The starting design is a 70-residue minibinder that lays its third strand alongside a strand of the target, a Bet v I/Major latex protein domain-containing protein from Kalanchoe fedtschenkoi.

Target sequence: MASVEVSEAEAAGGLESEEPSLVGKLEDSIEIKSNAGDFHDVFSCRPHHIPNVSPDNIQGCGMHEGDWGTPGSTIVWDYVHEGKKKFAKEIVEAIDHENYSTTFKVIEGDIMEYYKNFRLIVKATPKKDGEGSIVHWTLEYEKLHENIPDPTSLMEFLHAISKDIDLHLQEVAAAGKNE

Starting binder: NDVYLDVDYYVYNGYVSLDAYIKDEDGGILFEYVLVVPLEDYDEDEVIEEILDYVRKNRPYDYIYVRRRR

The two are predicted to dock like this:
Amino acid sequence: MASVEVSEAEAAGGLESEEPSLVGKLEDSIEIKSNAGDFHDVFSCRPHHIPNVSPDNIQGCGMHEGDWGTPGSTIVWDYVHEGKKKFAKEIVEAIDHENYSTTFKVIEGDIMEYYKNFRLIVKATPKKDGEGSIVHWTLEYEKLHENIPDPTSLMEFLHAISKDIDLHLQEVAAAGKNE
Amino acid sequence: NDVYLDVDYYVYNGYVSLDAYIKDEDGGILFEYVLVVPLEDYDEDEVIEEILDYVRKNRPYDYIYVRRRR
């Protein structure tokens, strides 16, 4: 009964008869110890602090156009990924201060050799019992060619940066520093 | 169009952190870029050239006059 239905689905080609989709999406999450709002403020309002926090991953961050913390602004990043210096220019499409979510769209950069309509969405959610948070990353994209892999290495890169931010926020809280 | 590069920097935790500003003739900020370099690798002239190369790739300025803050 179930095996016939599975075989019929494959043979009927409902999923098999569709053209391979170039549109892709990756979602993944990590747990952090820091407050969700504090984490989100780094990405939404002061992303130019990230080179100081995760310098092995992000070496530069600049305001190309607009003001920090403002939807519609344009941010440039200088980073090392997979042992190679890369850059990205991103528009801040949206900042949701109520749900701690920020959307970046890549408009220039090294990844555009492989993708278009590339968006990164970071969201931080308080854990149920109020101890720490969950950081959700969503990558939305369209591959330029069918042979291009999904950007799983970039997702791992974003998790590494997120952990460095979490450690920094914990250190600031423990030290009582405001610099 | 002539613009000016001003750089504020400090050292912490074995890194040099640079806050670079591109300003117009009236002092208006056109571009801001934060760059962090390991202290053991820091060479001021090399870092300034890296910033200038980055700016030239992203903005069509003819001349950038470097002013360094000490």

Binder residues E32, V34 and V36 form backbone hydrogen bonds with target M63, C61 and Q59, respectively. The binder's first two strands reach target N52, P55 and D56, while its helix lies near target V76 and D78. All structures and outcomes here are computer predictions, with binding judged from how a model scores the interface. Each candidate adds mutations to the template, the best design so far, and is compared with it.

## Both ends of the third strand

What happens with F31N+V36T? The candidate is predicted to bind worse, and the template stays. In the template, F31 rests against target M63 and H64, and V36 against target P51, N52 and P55. Both replacements are more polar and may suit those surfaces less well, but the model cannot place this candidate reliably.

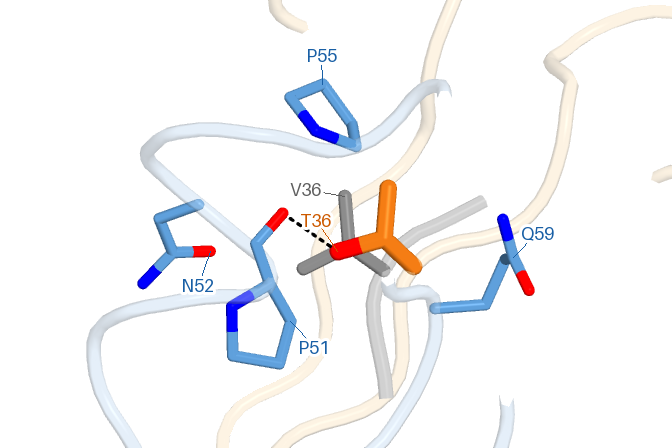
V36T beside target P51, N52, P55 and Q59, with the old side chain gray, the new one orange and target residues blue. These views use one predicted model apiece and draw its polar contacts as dashes; the description keeps to bonds found in a majority of the models.

## Neighbors on the strand

How does F31L+E32V fare? The modelled interface deteriorates, so neither mutation is kept. Leucine is still hydrophobic, but valine cannot make the hydrogen bond that E32 offers target W68. That loss is a plausible cause, though the binding arrangement is too uncertain to confirm it.

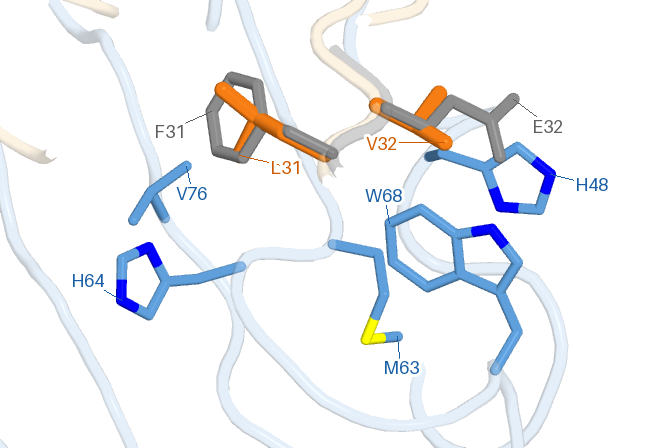
F31L+E32V, overlaid on the earlier pose, near target H48, M63, H64, W68 and V76.

## Glutamates to leucines

Would E32L+E50L help or hurt? It is expected to hurt and is set aside. Leucine at 32 cannot hydrogen-bond to target W68. On the helix, replacing E50 removes a negative charge near target D78, but also rules out a salt bridge with target K85. Without a dependable pose, these effects cannot be weighed.

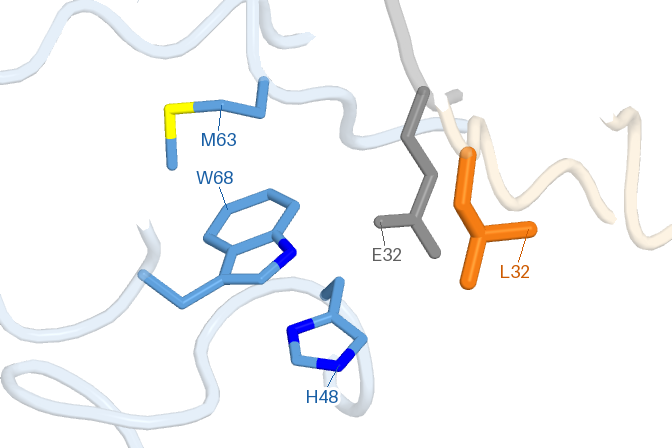
E32L near target H48, M63 and W68.

## Conservative substitutions

What about Y12F+V34I+V36I? This candidate is inferior by the score, leaving the template in place. Y12, on the first strand, leans on target N52 and loses only its hydroxyl. The valines each gain a carbon where they meet the target around P51. Crowding is possible, but no reliable complex emerges to show it.

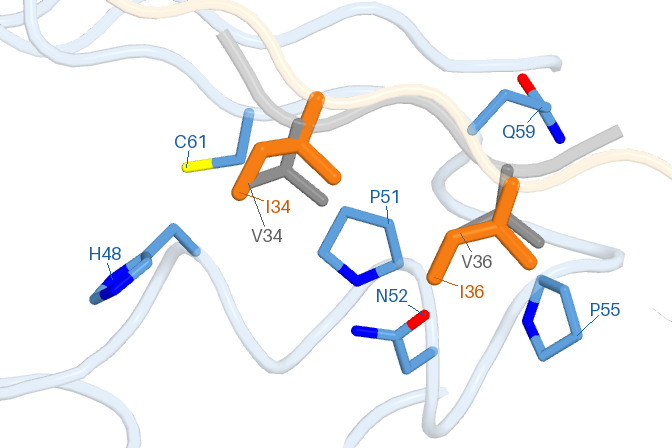
V34I and V36I, overlaid on the earlier pose, with target H48, P51, N52, P55, Q59 and C61.

## Arginine on the second strand

What does Y15R do? It is predicted to bind better and becomes the template. Tyrosine lies against target P55 and hydrogen-bonds to target D56. Arginine keeps the proline contact and forms a salt bridge with the aspartate, so charge pairing likely explains the gain. Binder E50 also no longer sits close to the like-charged target D78.

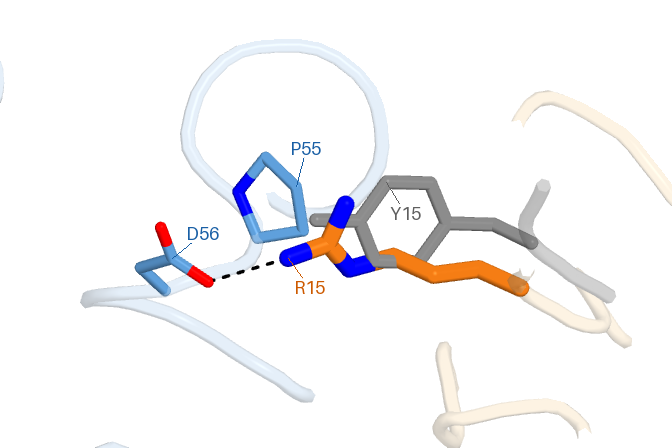
Y15R with target P55 and D56.

## Strand and helix together

How does F31V+E32R+Y54I compare? The modelled interface deteriorates sharply, and the candidate is dropped. It shrinks the aromatic residues facing target H64 and V76 and reverses the charge beside target W68. Arginine is a poor stand-in for a hydrogen-bond acceptor, but with no trustworthy pose, the cause remains open.

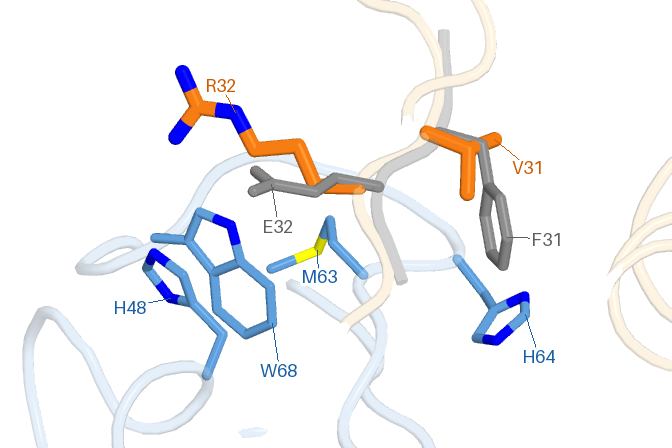
F31V and E32R near target H48, M63, H64 and W68.

## The aromatics at 31 and 54

What follows from F31M+Y54F? The pair is expected to help, and both mutations enter the template. M31 still touches target H64 but gives up target M63. F54 stays against target V76, a nonpolar neighbor that may suit a ring without a hydroxyl. Neither position gains a contact, so the reason is unclear, as is each mutation's share.

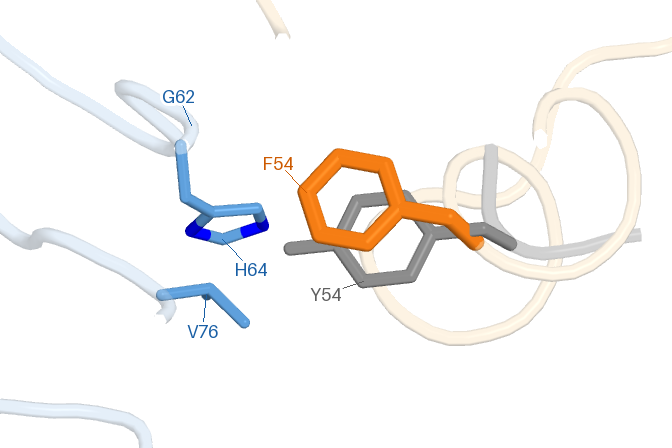
Y54F beside target G62, H64 and V76.

## Size changes along the strand

How does L30G+Y33W+V34S turn out? It is predicted to bind much worse and is not adopted. Position 30 only grazes the target before and after. W33 adds contact with target V76 but lacks tyrosine's hydrogen bond to target D78. S34 keeps the backbone pairing yet loses target P51, and the bridge from binder E50 to target K85 disappears. These losses may all contribute, as may glycine's tendency to loosen strands.

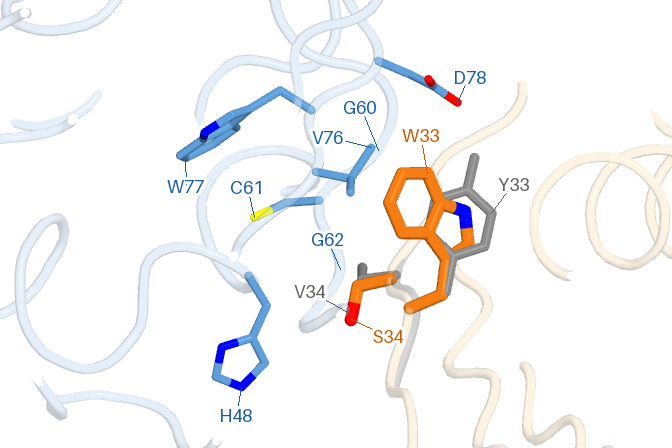
Y33W and V34S among target H48, G60, C61, G62, V76, W77 and D78.

## Polar residues at 15 and 36

Where does R15T+V36Q land? It is far inferior by the score, so the template holds. Threonine cannot form a salt bridge with target D56, and glutamine puts a longer, polar side chain where valine meets target P51 and N52. Either could be costly, and the model settles on no convincing placement.

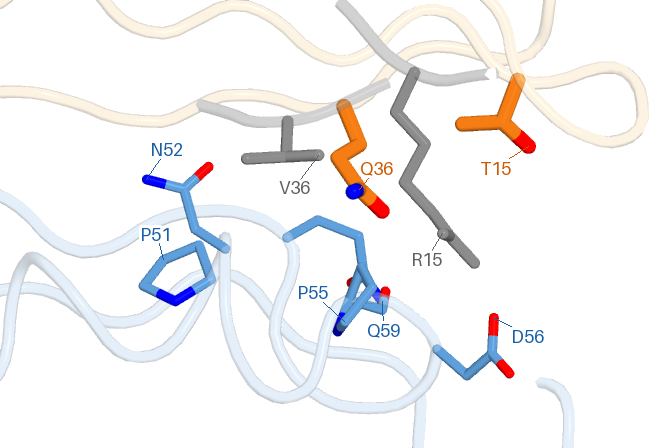
R15T and V36Q near target P51, N52, P55, D56 and Q59.

## Glycine at 34

What is the effect of V34G alone? It is expected to hurt badly and is discarded. V34 fits against target H48 and P51 while its backbone pairs with target C61. Glycine removes that side chain and makes the strand more flexible. The resulting pose is uncertain, but this single mutation suggests that valine supports both packing and strand shape.

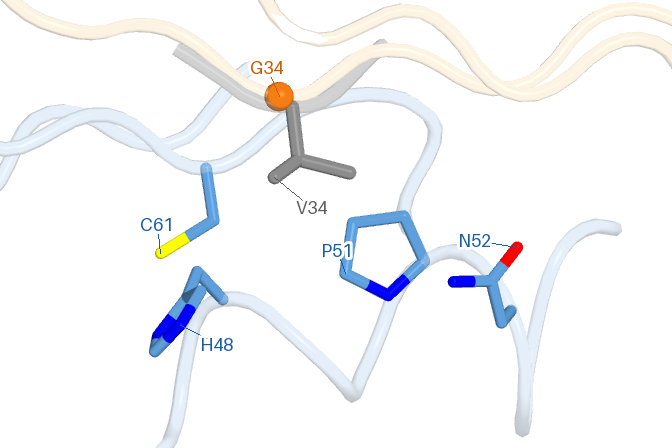
V34G with target H48, P51, N52 and C61.

## A loop and a helix position

Does G28N+K57R make a difference? Predicted binding is about the same, and the template is retained. Loop position 28 has no lasting target contact in either form. On the helix, K57 rests on target F87, whereas R57 forms a salt bridge with target D78. A new charge pair does not guarantee a net gain.

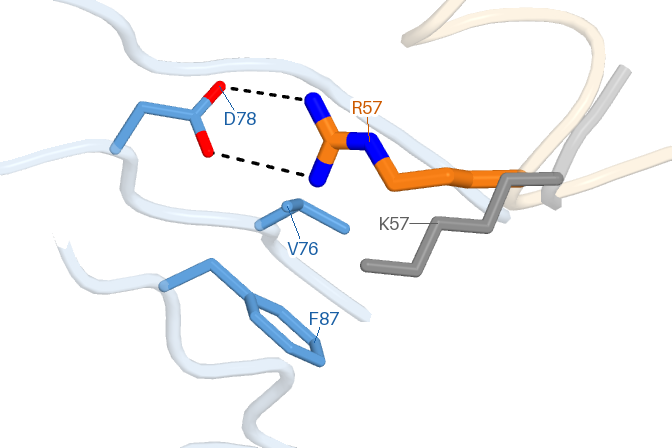
K57R near target V76, D78 and F87.

## Positions 21, 57 and 58

What comes of Y21F+K57R+N58Q? The modelled interface improves, and all three mutations are carried forward. Position 21, on the second strand, makes no steady target contact either way, and R57 now only brushes target F87. Q58 preserves asparagine's contacts with target H64 and its hydrogen bond to target K89, while binder E50 loses its bridge to target K85. These contacts do not explain the gain.

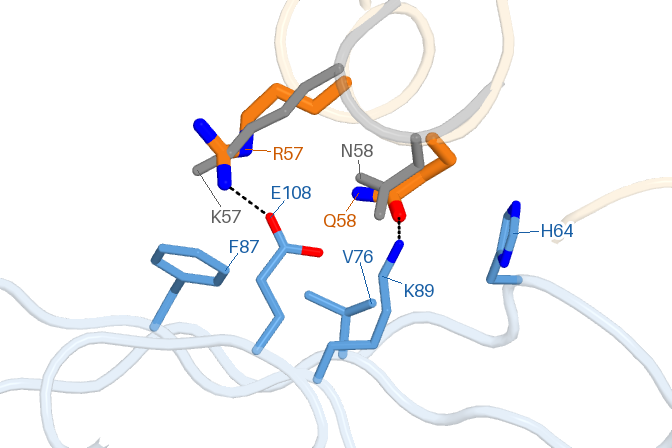
K57R and N58Q near target H64, V76, F87, K89 and E108.

## Leucine at 33

How does Y33L perform? It is predicted to bind worse, so tyrosine stays. The ring covers target G60, C61 and G62, and its hydroxyl bonds to target D78. Leucine retains only the G62 contact. Glycines leave the target strand exposed, which probably favors a flat ring with a polar tip.

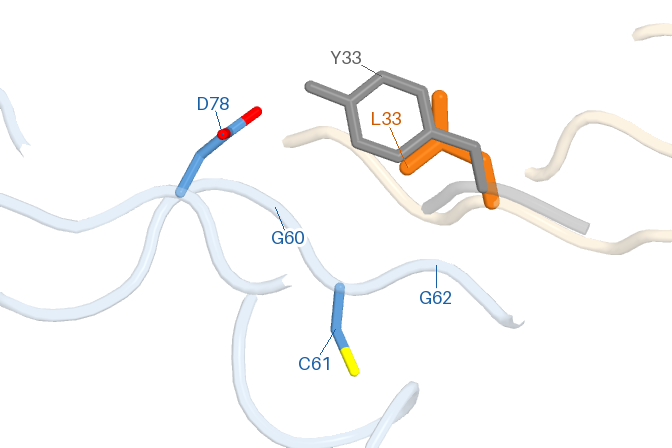
Y33L against target G60, C61, G62 and D78.

## The hydroxyl at 10

What changes with Y10F? The score is essentially level, and the mutation is not kept. Both rings, on the first strand, make only glancing contact with target N52, so the hydroxyl seems to add little in this template.

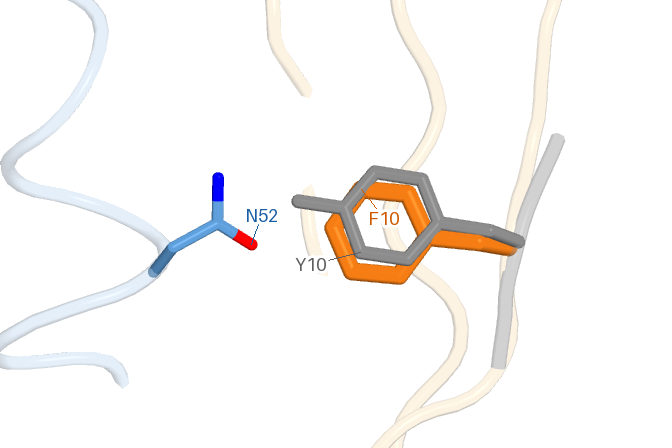
Y10F beside target N52.

## The helix and the following loop

How does R57K+R59G do? The modelled interface deteriorates, and the template stands. K57 loses the faint contact with target F87. R59 forms a salt bridge with target E65 in this template, whereas glycine makes no steady contact. Binder Q58 also trades its hydrogen bond to target K89 for one to target H64. Weaker anchoring around this loop may be responsible.

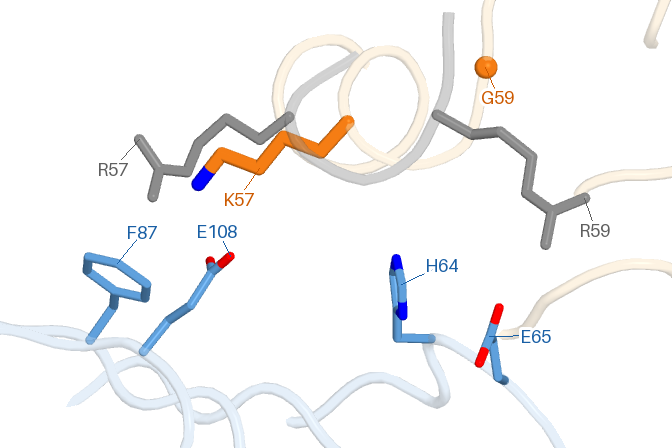
R57K and R59G near target H64, E65, F87 and E108.

## Glutamates at 53 and 59

What results from D53E+R59E? This candidate is superior by the score and takes over as the template. Helix position 53 has no steady target contact before or after. E59 gives up the salt bridge and sits near the like-charged target E65, but hydrogen-bonds to target H64. Binder Y33 also loses contact with target G62. The histidine bond may compensate, though neither mutation is tested alone.

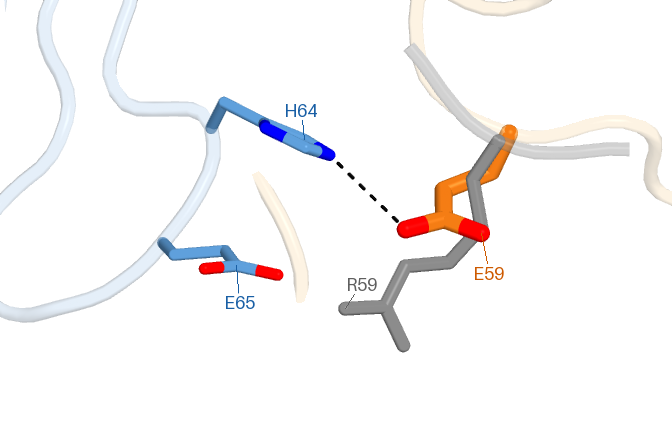
R59E with target H64 and E65.

## What the target favors

The best design carries Y15R+Y21F+F31M+D53E+Y54F+K57R+N58Q+R59E. It is predicted to bind much better than the starting design, and its interface is modelled with confidence.

Final binder: NDVYLDVDYYVYNGRVSLDAFIKDEDGGILMEYVLVVPLEDYDEDEVIEEILEFVRRQEPYDYIYVRRRR

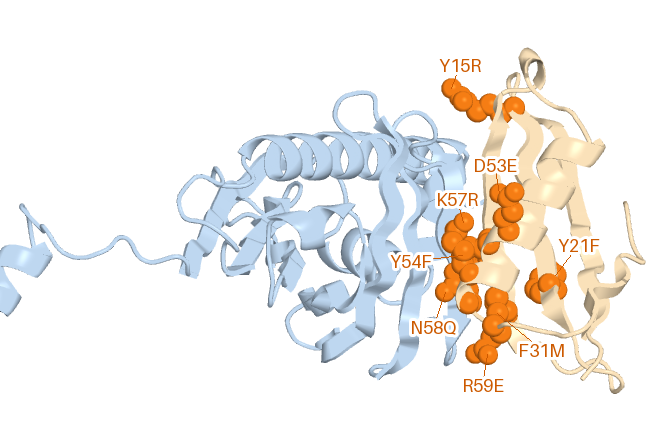
The final complex, with the target pale blue, the binder pale orange and side chains that differ from the start as orange spheres.

The predictions favor a binder strand paired with target Q59, C61 and M63. Single mutations give the clearest guidance: valine at binder position 34 against target H48 and P51, tyrosine at 33 covering the target strand and bonding to target D78, and arginine at 15 paired with target D56.

Grouped mutations give weaker support for keeping binder E32 as an acceptor for target W68 and a compact V36 against target P51. The best design also places M31 against target H64, F54 against target G62 and V76, and R57 in a salt bridge with target D78. Its polar Q58 and E59 hydrogen-bond to target K89 and H64, respectively, while Y10 and S17 bond to target N52.

The predictions argue against glycine at binder position 34 and leucine at 33. Every candidate that replaces E32 or V36, or leaves position 59 without a side chain, also scores worse, though always alongside other mutations.